The nanobody in this study covers a mixed surface on a molybdenum cofactor synthesis domain protein from Methanotrichaceae. An acid-rich helix and the loop after it run beside a shorter helix and a glycine-containing turn between strands, placing aliphatic side chains among charges and backbone groups.

Target: MIIDVVVVSTSRFRRFGAAAEPKGAEDLSGRAILDRLEAAGRSFTYRLIPDGAEEVRRAILESEADVVVLCGGTGLAPGDMTIEGAEPLFDKTIPGFGEIFRQRSQEEVGTRAILTRAAAGVVGGVPVFCLPGSPSAASLGIDLILAEVDHILHHISE

Starting nanobody: QVQLQESGGGLVQAGSSLRLACAATGSISSIYSVGWYRQAPGKQRGMVAIIFSGGSTNYADSVKGRFTISRDNAKNTVYLQMNSLKPEDTATYYCHAYPSRGRRRRGGGGVYWGQGTQVTVSS

Predicted complex (target, then binder):
């Protein structure tokens, strides 16, 4: 099983270009994700892309991985298009992911969790997760993913 | 293995039409989407048009209203009708297939690309 970690940040992309690792892009959130995947013994790939719904769709549909994790671009700004790019591709949604994410975020940020946009769904048999871009949100998101991904893959397969 | 073969490219004048075909062969049980991508020299490969298994479509803004993607399931072929061609449409056009992996526990995790067909639009 290979997990594709796709970090979405226009500002980092402009500064660092297409980076192959978090260190090359000063990506604390990507590092937090990869450190947890390494500790769990999971195989992964990493890449940095700019914001944009077409960029997100391309990243998902070109991925050869078994799981896609998108990190960043989930806010309310006009350029935040990660969820808007990903959700139209979902054959099935996983509404519980966002619900639990916000419940856990509430313990840290209180009612600001209203602003927390996290989503998950299935694209042609591949689970896809959209996480906020802060290191704390990325850490929470990957912990939830690691807890449930094997179970999710089992239910997707026949 | 799925194999994708593109055809229908060529050199045409601006304003002309071309129809690309992508024929799929091999062990195809289920496809989530088939699409066309293009790459001009020095640029990244970009999405042009996608048709999903349910029949819905998505187009890049630069081709909306000019290009139409369609599917013939009996021939396992996806077409791209390209009308009102412009010099900026000049590129290598690649067929792309995204398999449905729900029936494959280990389907290679991959996607499929054709070898590409050249479209050149002269002014």
């Amino acid at each position: 099983m290979i997990i594709d970690v796709v970090v979405v940040s226009t500002s980092r992309f402009r500064r660092f270009g297409a980076a192959a690792e978090p260190k090359g892009a000063e990506d604390l959130s990507g590092r937090a994700i990869l450190d947890r995947l390494e500790a769990a013994g999971r195989s992964f790939t990493y890449r940095l892309i700019p914001d944009g719904a077409e960029e997100v769709r391309r990243a998902i549909l070109e991925s050869e991985a078994d799981v896609v994790v998108l990190c960043g671009g989930t806010g309310l700004a006009p350029g935040d298009m990660t969820i808007e790019g990903a959700e139209p591709l979902f054959d099935k949604t996983i509404p519980g992911f966002g619900e639990i994410f916000r419940q856990r975020s509430q313990e840290e940020v209180g009612t600001r969790a209203i602003l927390t946009r996290a989503a998950a769904g299935v694209v042609g048999g591949v689970p896809v997760f959209c996480l906020p871009g802060s290191p704390s949100a990325a850490s929470l998101g990957i912990d939830l993913i690691l807890a449930e991904v094997d179970h999710i893959l089992h239910h997707i397969s026949e | 293995q799925v194999q994708l073969q593109e055809s229908g490219g060529g050199l045409v004048q601006a304003g002309s039409s071309l129809r690309l075909a992508c024929a799929a062969t091999g062990s195809i049980s289920s496809i989530y989407s088939v699409g066309w991508y293009r790459q001009a020299p020095g640029k990244q490969r970009g999405m042009v048009a996608i048709i999903f298994s349910g029949g819905s479509t998505n187009y890049a803004d630069s081709v909306k209203g000019r290009f139409t993607i369609s599917r013939d399931n009996a021939k396992n072929t996806v077409y791209l009708q390209m009308n009102s061609l412009k010099p900026e449409d000049t590129a290598t056009y690649y067929c792309h297939a995204y398999p449905s992996r729900g029936r494959r526990r280990r389907g290679g995790g991959g996607v499929y690309w054709g070898q590409g067909t050249q479209v050149t639009v002269s002014s």

Numbering is sequential along each chain and follows no antibody scheme. All structures and binding outcomes here come from computation, not measurement.

At the outset, the binder's Y32, H96 and Y98 gather around target L61, its F52 rests on target L89, and its R101 hydrogen-bonds to target backbone. Substitutions are always in the binder, and each variant is compared with the parent sequence, the best design up to that point.

## Variant 1

H96->Y/S100->T alters CDR3, where H96 packs against target L61 and hydrogen-bonds to its backbone, while S100 grazes target G124. The predicted result is severe impairment. No reliable pose emerges. Tyrosine may be too long to reproduce the histidine's bond, although either substitution could be responsible.

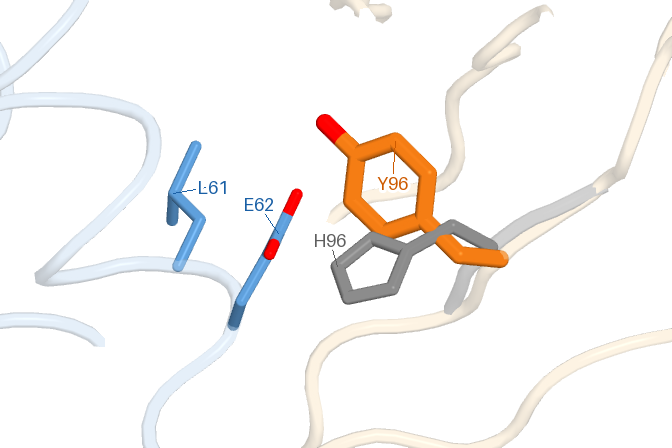
H96->Y overlaid on the parent's pose near target L61 and E62, with the old side chain gray, the new one orange and target residues blue. These views use one predicted model apiece and draw its polar contacts as dashes; some don't hold up in repeat predictions, and the text doesn't count them.

## Variant 2

N58->Y/Y98->V/G109->L replaces a tyrosine that covers target L61, V123 and G124 and bonds to the V123 backbone. N58 and G109 only brush target R57 and E64, respectively. This variant is predicted to be much the weaker binder. Its placement is uncertain, but valine plausibly covers too little of the hydrophobic patch.

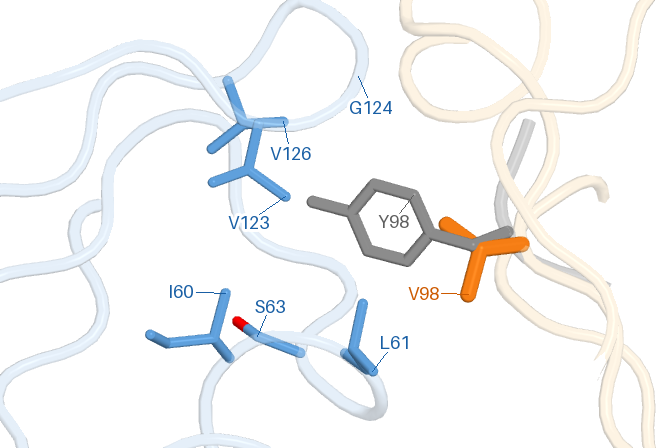
Y98->V with target L61, V123 and G124.

## Variant 3

The binder is changed by Y98->F/R105->V, removing the hydroxyl from the same ring and an arginine with no lasting target contact. What follows in the model is a large loss of binding. Without a dependable pose, the two effects cannot be separated.

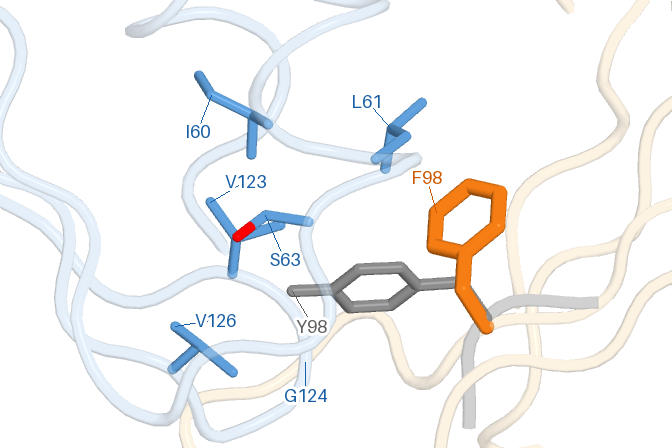
Y98->F overlaid on the parent's pose near target L61, V123 and G124.

## Variant 4

Y98->K/R105->Y again replaces the ring over target L61 and V123 and the unengaged arginine. The computed effect on binding is a reduction. The pose is unresolved; a flexible, charged lysine is probably a poor cover for aliphatic side chains.

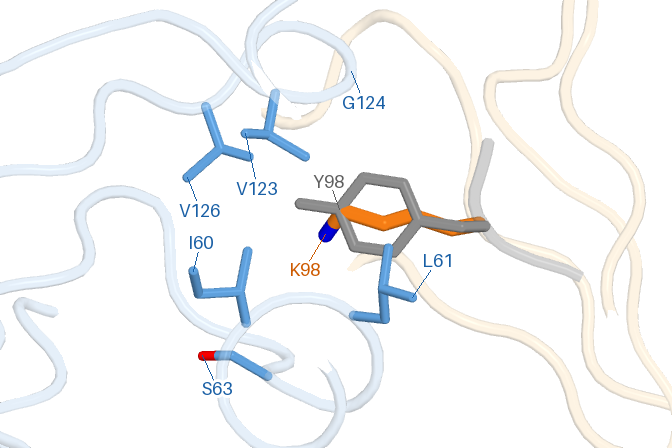
Y98->K with target L61, V123 and G124.

## Variant 5

Y98->F/S100->R/R104->G changes that ring, the serine skimming target G124, and another arginine without a steady partner. The prediction is an improvement. F98 packs on target L61, V123 and V126, R100 forms a salt bridge with target D91, and G104 stays free. The charge pair may help, though it is not tested alone, and the tyrosine hydroxyl appears dispensable here. All these substitutions enter the parent sequence.

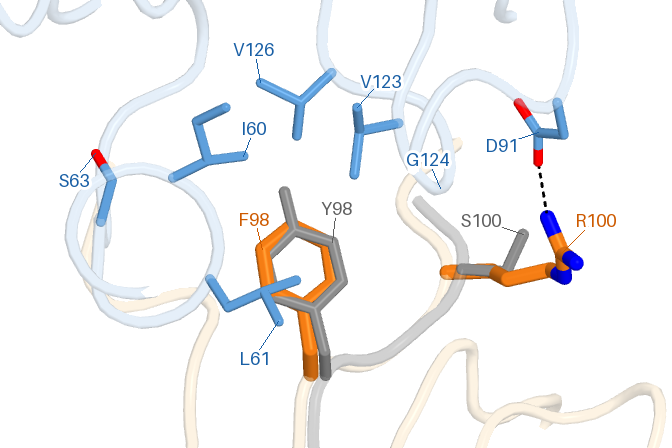
Y98->F/S100->R with target L61, D91, V123 and V126.

## Variant 6

N58->L/R105->Y is built from the new parent, where N58 in CDR2 hydrogen-bonds to target R57 and R105 brushes target D66. It is predicted to bind far more weakly. Leucine cannot keep the side-chain bond, but with no trustworthy pose the cause remains open.

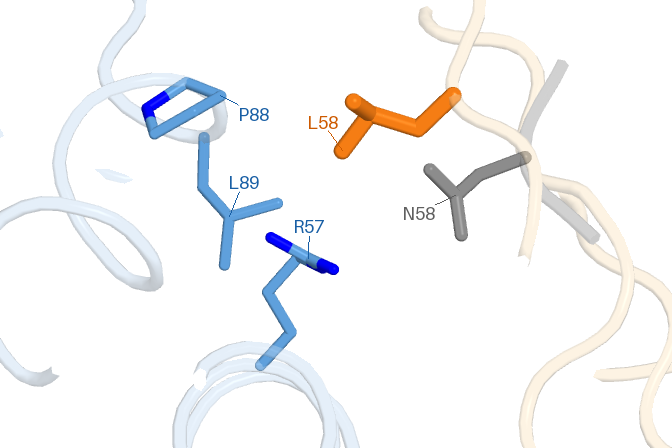
N58->L with target R57, P88 and L89.

## Variant 7

The binder is changed by I31->F/R105->Y. I31 in CDR1 has no steady partner, and R105 lies lightly against target D66. Modelled binding falls sharply, and no convincing pose is found. The old contacts do little to explain this.

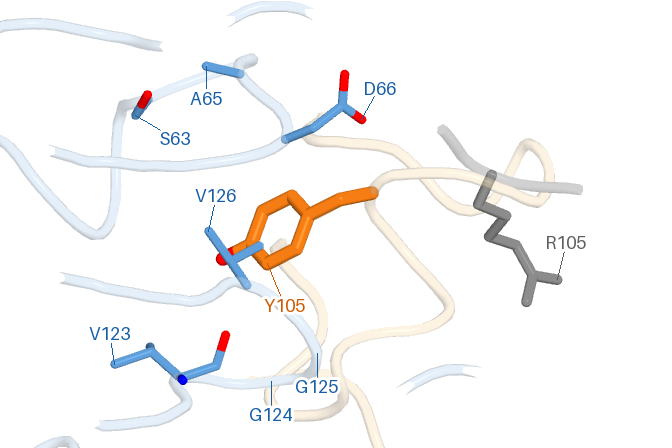
R105->Y overlaid on the parent's pose near target S63, A65 and D66.

## Variant 8

F52->L/N58->L replaces the CDR2 residues that pack on target L89 and bond to target R57. The expected effect on binding is an improvement, and both are kept.

L52 still meets target L89, while L58 packs against target R57 and P88. Binder I50 gains target L61, and the backbone of binder D61 bonds to target E54 despite their like charges. Binder Y37 loses target E62, and F98 loses target V123. Since N58->L also appears in the much weaker variant 6, its value seems to depend on context: perhaps the smaller L52 lets this nonpolar face settle.

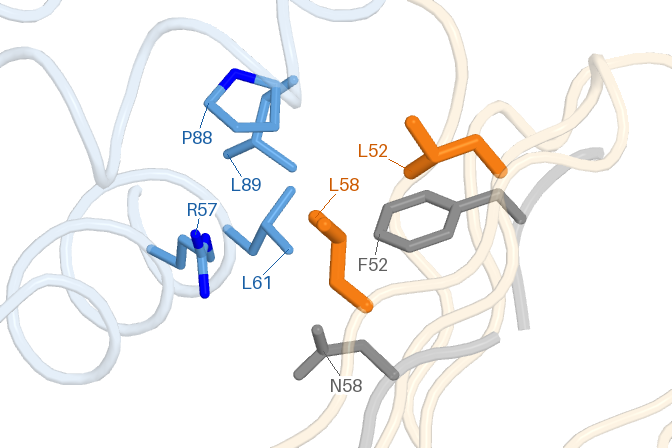
F52->L/N58->L with target R57, P88 and L89.

## Variant 9

Y59->N/R100->I removes a tyrosine grazing target E54 and the arginine that pairs with target D91 and packs on G124. The model indicates a probable wash, so the parent stands. N59 remains marginal, I100 only brushes target G124, and binder R101 gains packing on target E64. The salt bridge is apparently dispensable, or its loss is offset.

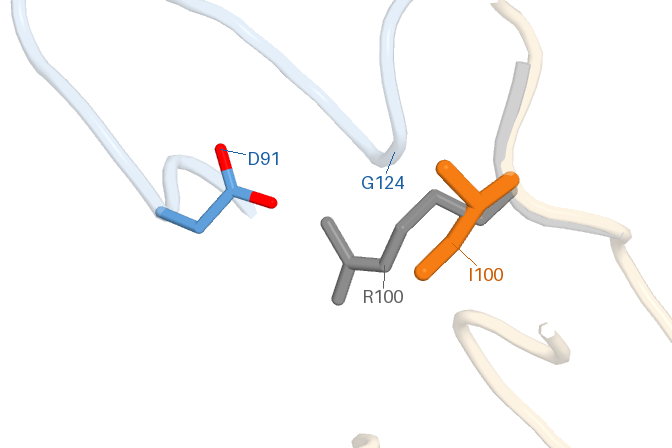
R100->I with target D91 and G124.

## Variant 10

G54->S/P99->T replaces a CDR2 glycine with no steady contact and a CDR3 proline skimming target G124. This variant is predicted to be the stronger binder and becomes the parent. Neither new residue adds a contact, but binder F98 regains target V123 while Y32 loses target L61. Any benefit is probably indirect, perhaps through loop shape.

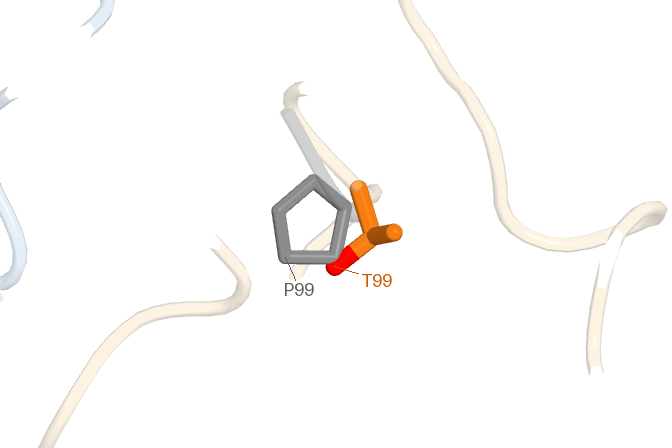
P99->T, with no target residue close enough to draw.

## Variant 11

The binder is changed by S56->T/R105->Y, at positions that lack steady target contacts in this parent. No net effect on binding is predicted, and neither is kept. Both new residues remain unengaged, suggesting that Y105 is tolerable in this background.

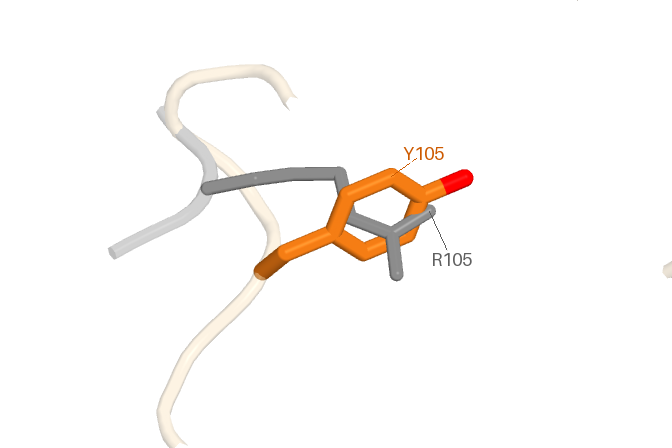
R105->Y, with no target residue within drawing range.

## Variant 12

Y32->W/G107->K/G108->H replaces a tyrosine that bonds to the target's L89 backbone and packs on D91, V123 and G124. The G107 backbone bonds to target D66, and G108 grazes target E64 and D66. The computed effect on binding is a reduction.

W32 retains the packing, adds target L89 and bonds to D91 instead. K107 and H108 make no lasting contact, and binder G109 loses its backbone bond to target E64. The glycines may allow a close approach that larger residues prevent.

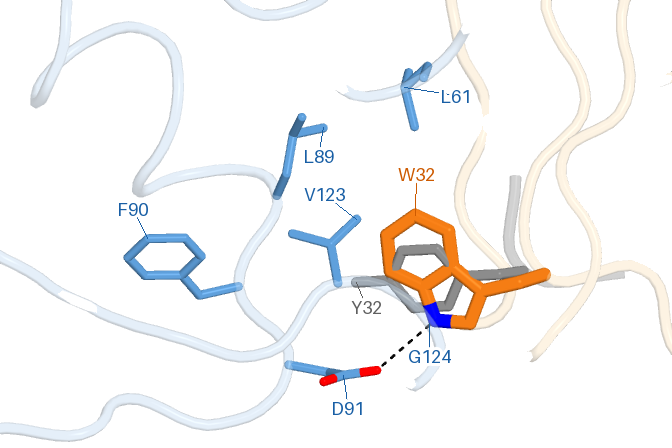
Y32->W with target L89, D91, V123 and G124.

## Variant 13

S33->R/H96->V/G108->N changes the serine brushing target L61, the histidine bonded to that leucine's backbone, and the glycine near target E64 and D66. Severe impairment is predicted, with no credible pose. Valine, like tyrosine earlier, may fail to replace the histidine's bond, and arginine could crowd the leucine.

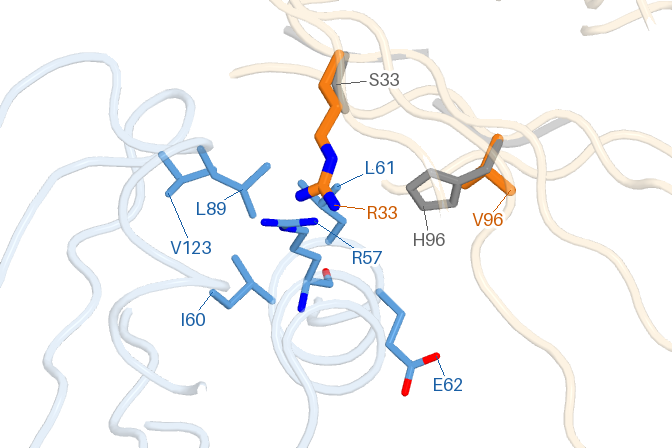
S33->R/H96->V overlaid on the parent's pose near target R57, L61 and E62.

## Variant 14

I31->F/S33->A alters an unengaged CDR1 isoleucine and the serine at the edge of target L61. The variant is expected to be a much weaker binder. A33 packs on target L61, F31 finds no partner, and binder G109 loses its bond to target E64. These small shifts hardly explain so large a decline.

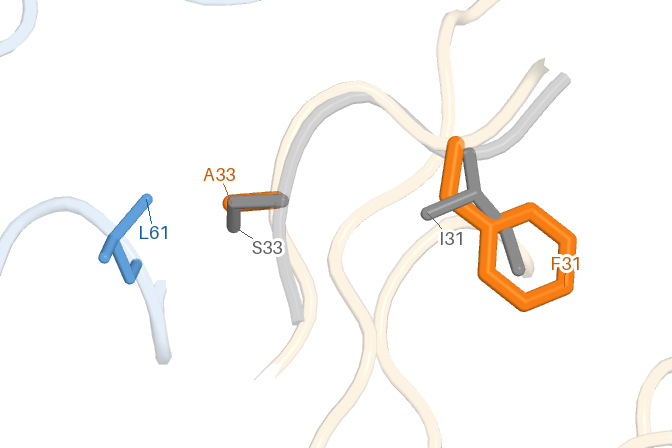
I31->F/S33->A with target L61.

## Variant 15

The binder is changed by Y32->V/F98->W/V111->I. Y32 spans target L89, D91, V123 and G124, F98 covers target L61 and V123, and V111 packs on target E62 and E64. What follows is a steep predicted loss, with no settled pose. Shrinking one aromatic residue while enlarging another may spoil their shared fit around target V123.

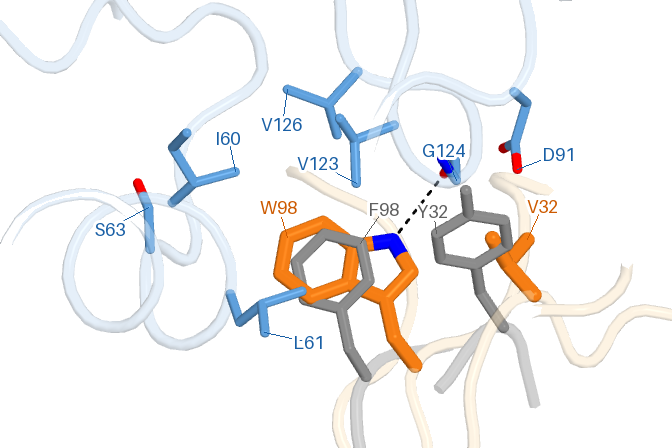
Y32->V/F98->W with target L61, D91, V123 and G124.

## Variant 16

R100->S/G102->Q/R103->L removes the partner of target D91 and alters residues that graze target S157. The modelled effect on binding is a large reduction. S100 still packs on target G124, but Q102 and L103 are unengaged. Backbone bonds from binder R45 to target R58 and from binder G109 to target E64 disappear. Given variant 9, the missing salt bridge is unlikely to be the whole cause; lost flexibility or positive charge may contribute.

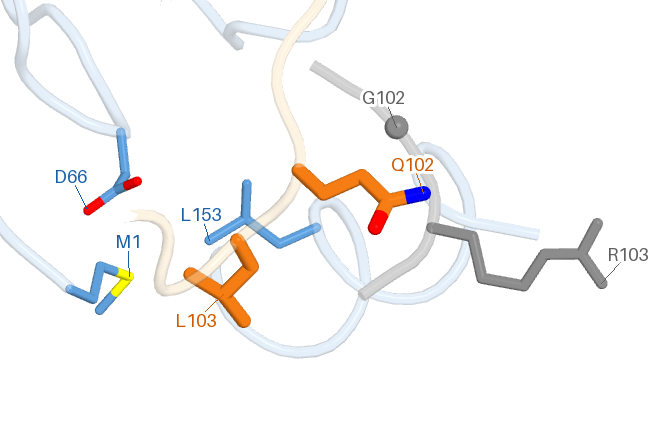
G102->Q/R103->L with target M1, D66 and L153, the parent overlaid on the new pose.

## Variant 17

I31->F/R105->Y returns on the current parent, where neither position holds a steady contact. The prediction is severe impairment. The new rings stay unengaged and binder Y32 regains target L61, but binder R100, R101 and G109 lose their contacts with target G124, S63 and E64, respectively. Because variant 11 tolerates Y105 and every F31 variant fares much worse, suspicion falls on I31->F, perhaps through distortion of the loops.

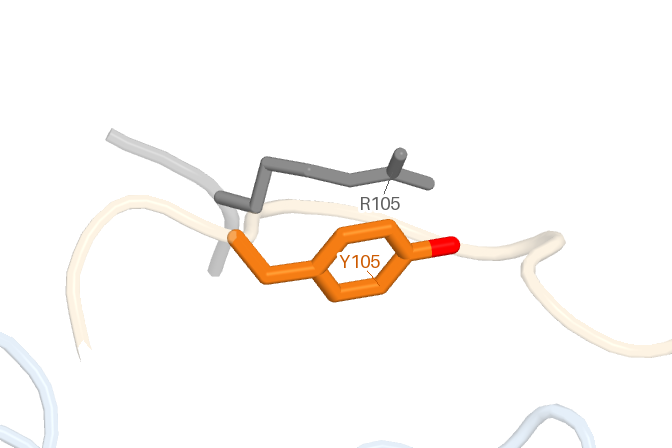
R105->Y, the parent overlaid on the new pose, with no target residue near enough to draw.

## Variant 18

Y59->P/G109->S replaces a tyrosine brushing target R57 and the glycine bonded to the target's E64 backbone. Binding is predicted to be about the same, and the parent stands. P59 has no steady contact, and S109 merely grazes target E64. Losing that bond therefore seems insufficient to explain the earlier declines.

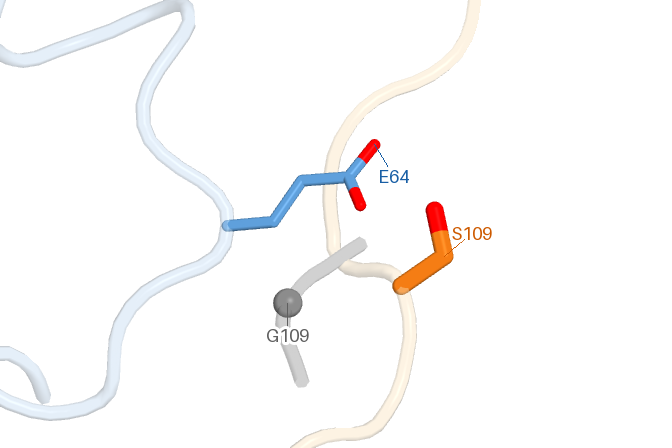
G109->S with target E64.

## What the target asks of a binder

The best design is variant 10, carrying F52->L/G54->S/N58->L/Y98->F/P99->T/S100->R/R104->G. It has a confidently modelled interface and is predicted to bind far better than the start.

Final nanobody: QVQLQESGGGLVQAGSSLRLACAATGSISSIYSVGWYRQAPGKQRGMVAIILSSGSTLYADSVKGRFTISRDNAKNTVYLQMNSLKPEDTATYYCHAFTRRGRGRRGGGGVYWGQGTQVTVSS

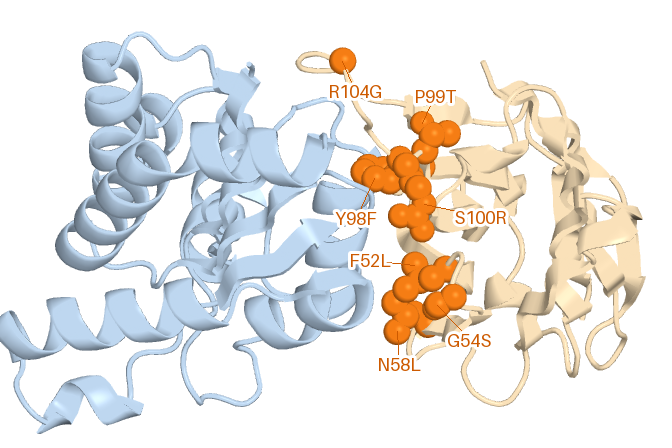
The final complex, with the target pale blue, the binder pale orange and side chains that differ from the start as orange spheres.

The predictions favor closely fitted, mostly nonpolar cover for target L61, V123, P88 and L89. On the binder this means phenylalanine at 98, isoleucine at 50, and leucines together at 52 and 58. Tyrosine at 32 and histidine at 96 combine packing with hydrogen bonds to target backbone. At the rim, binder R101 bonds to the backbone of target S63 and G124, and V111 packs on target E62 and E64. Arginine at 100 complements target D91, though that pairing appears optional.

The predictions argue against phenylalanine at binder position 31, valine or lysine at 98, replacing Y32 or H96, and enlarging G102, G107 or G108. These cautions are inferences from combined substitutions. Binder positions 56, 59 and 109 appear more forgiving, and the response at 105 depends on the surrounding sequence.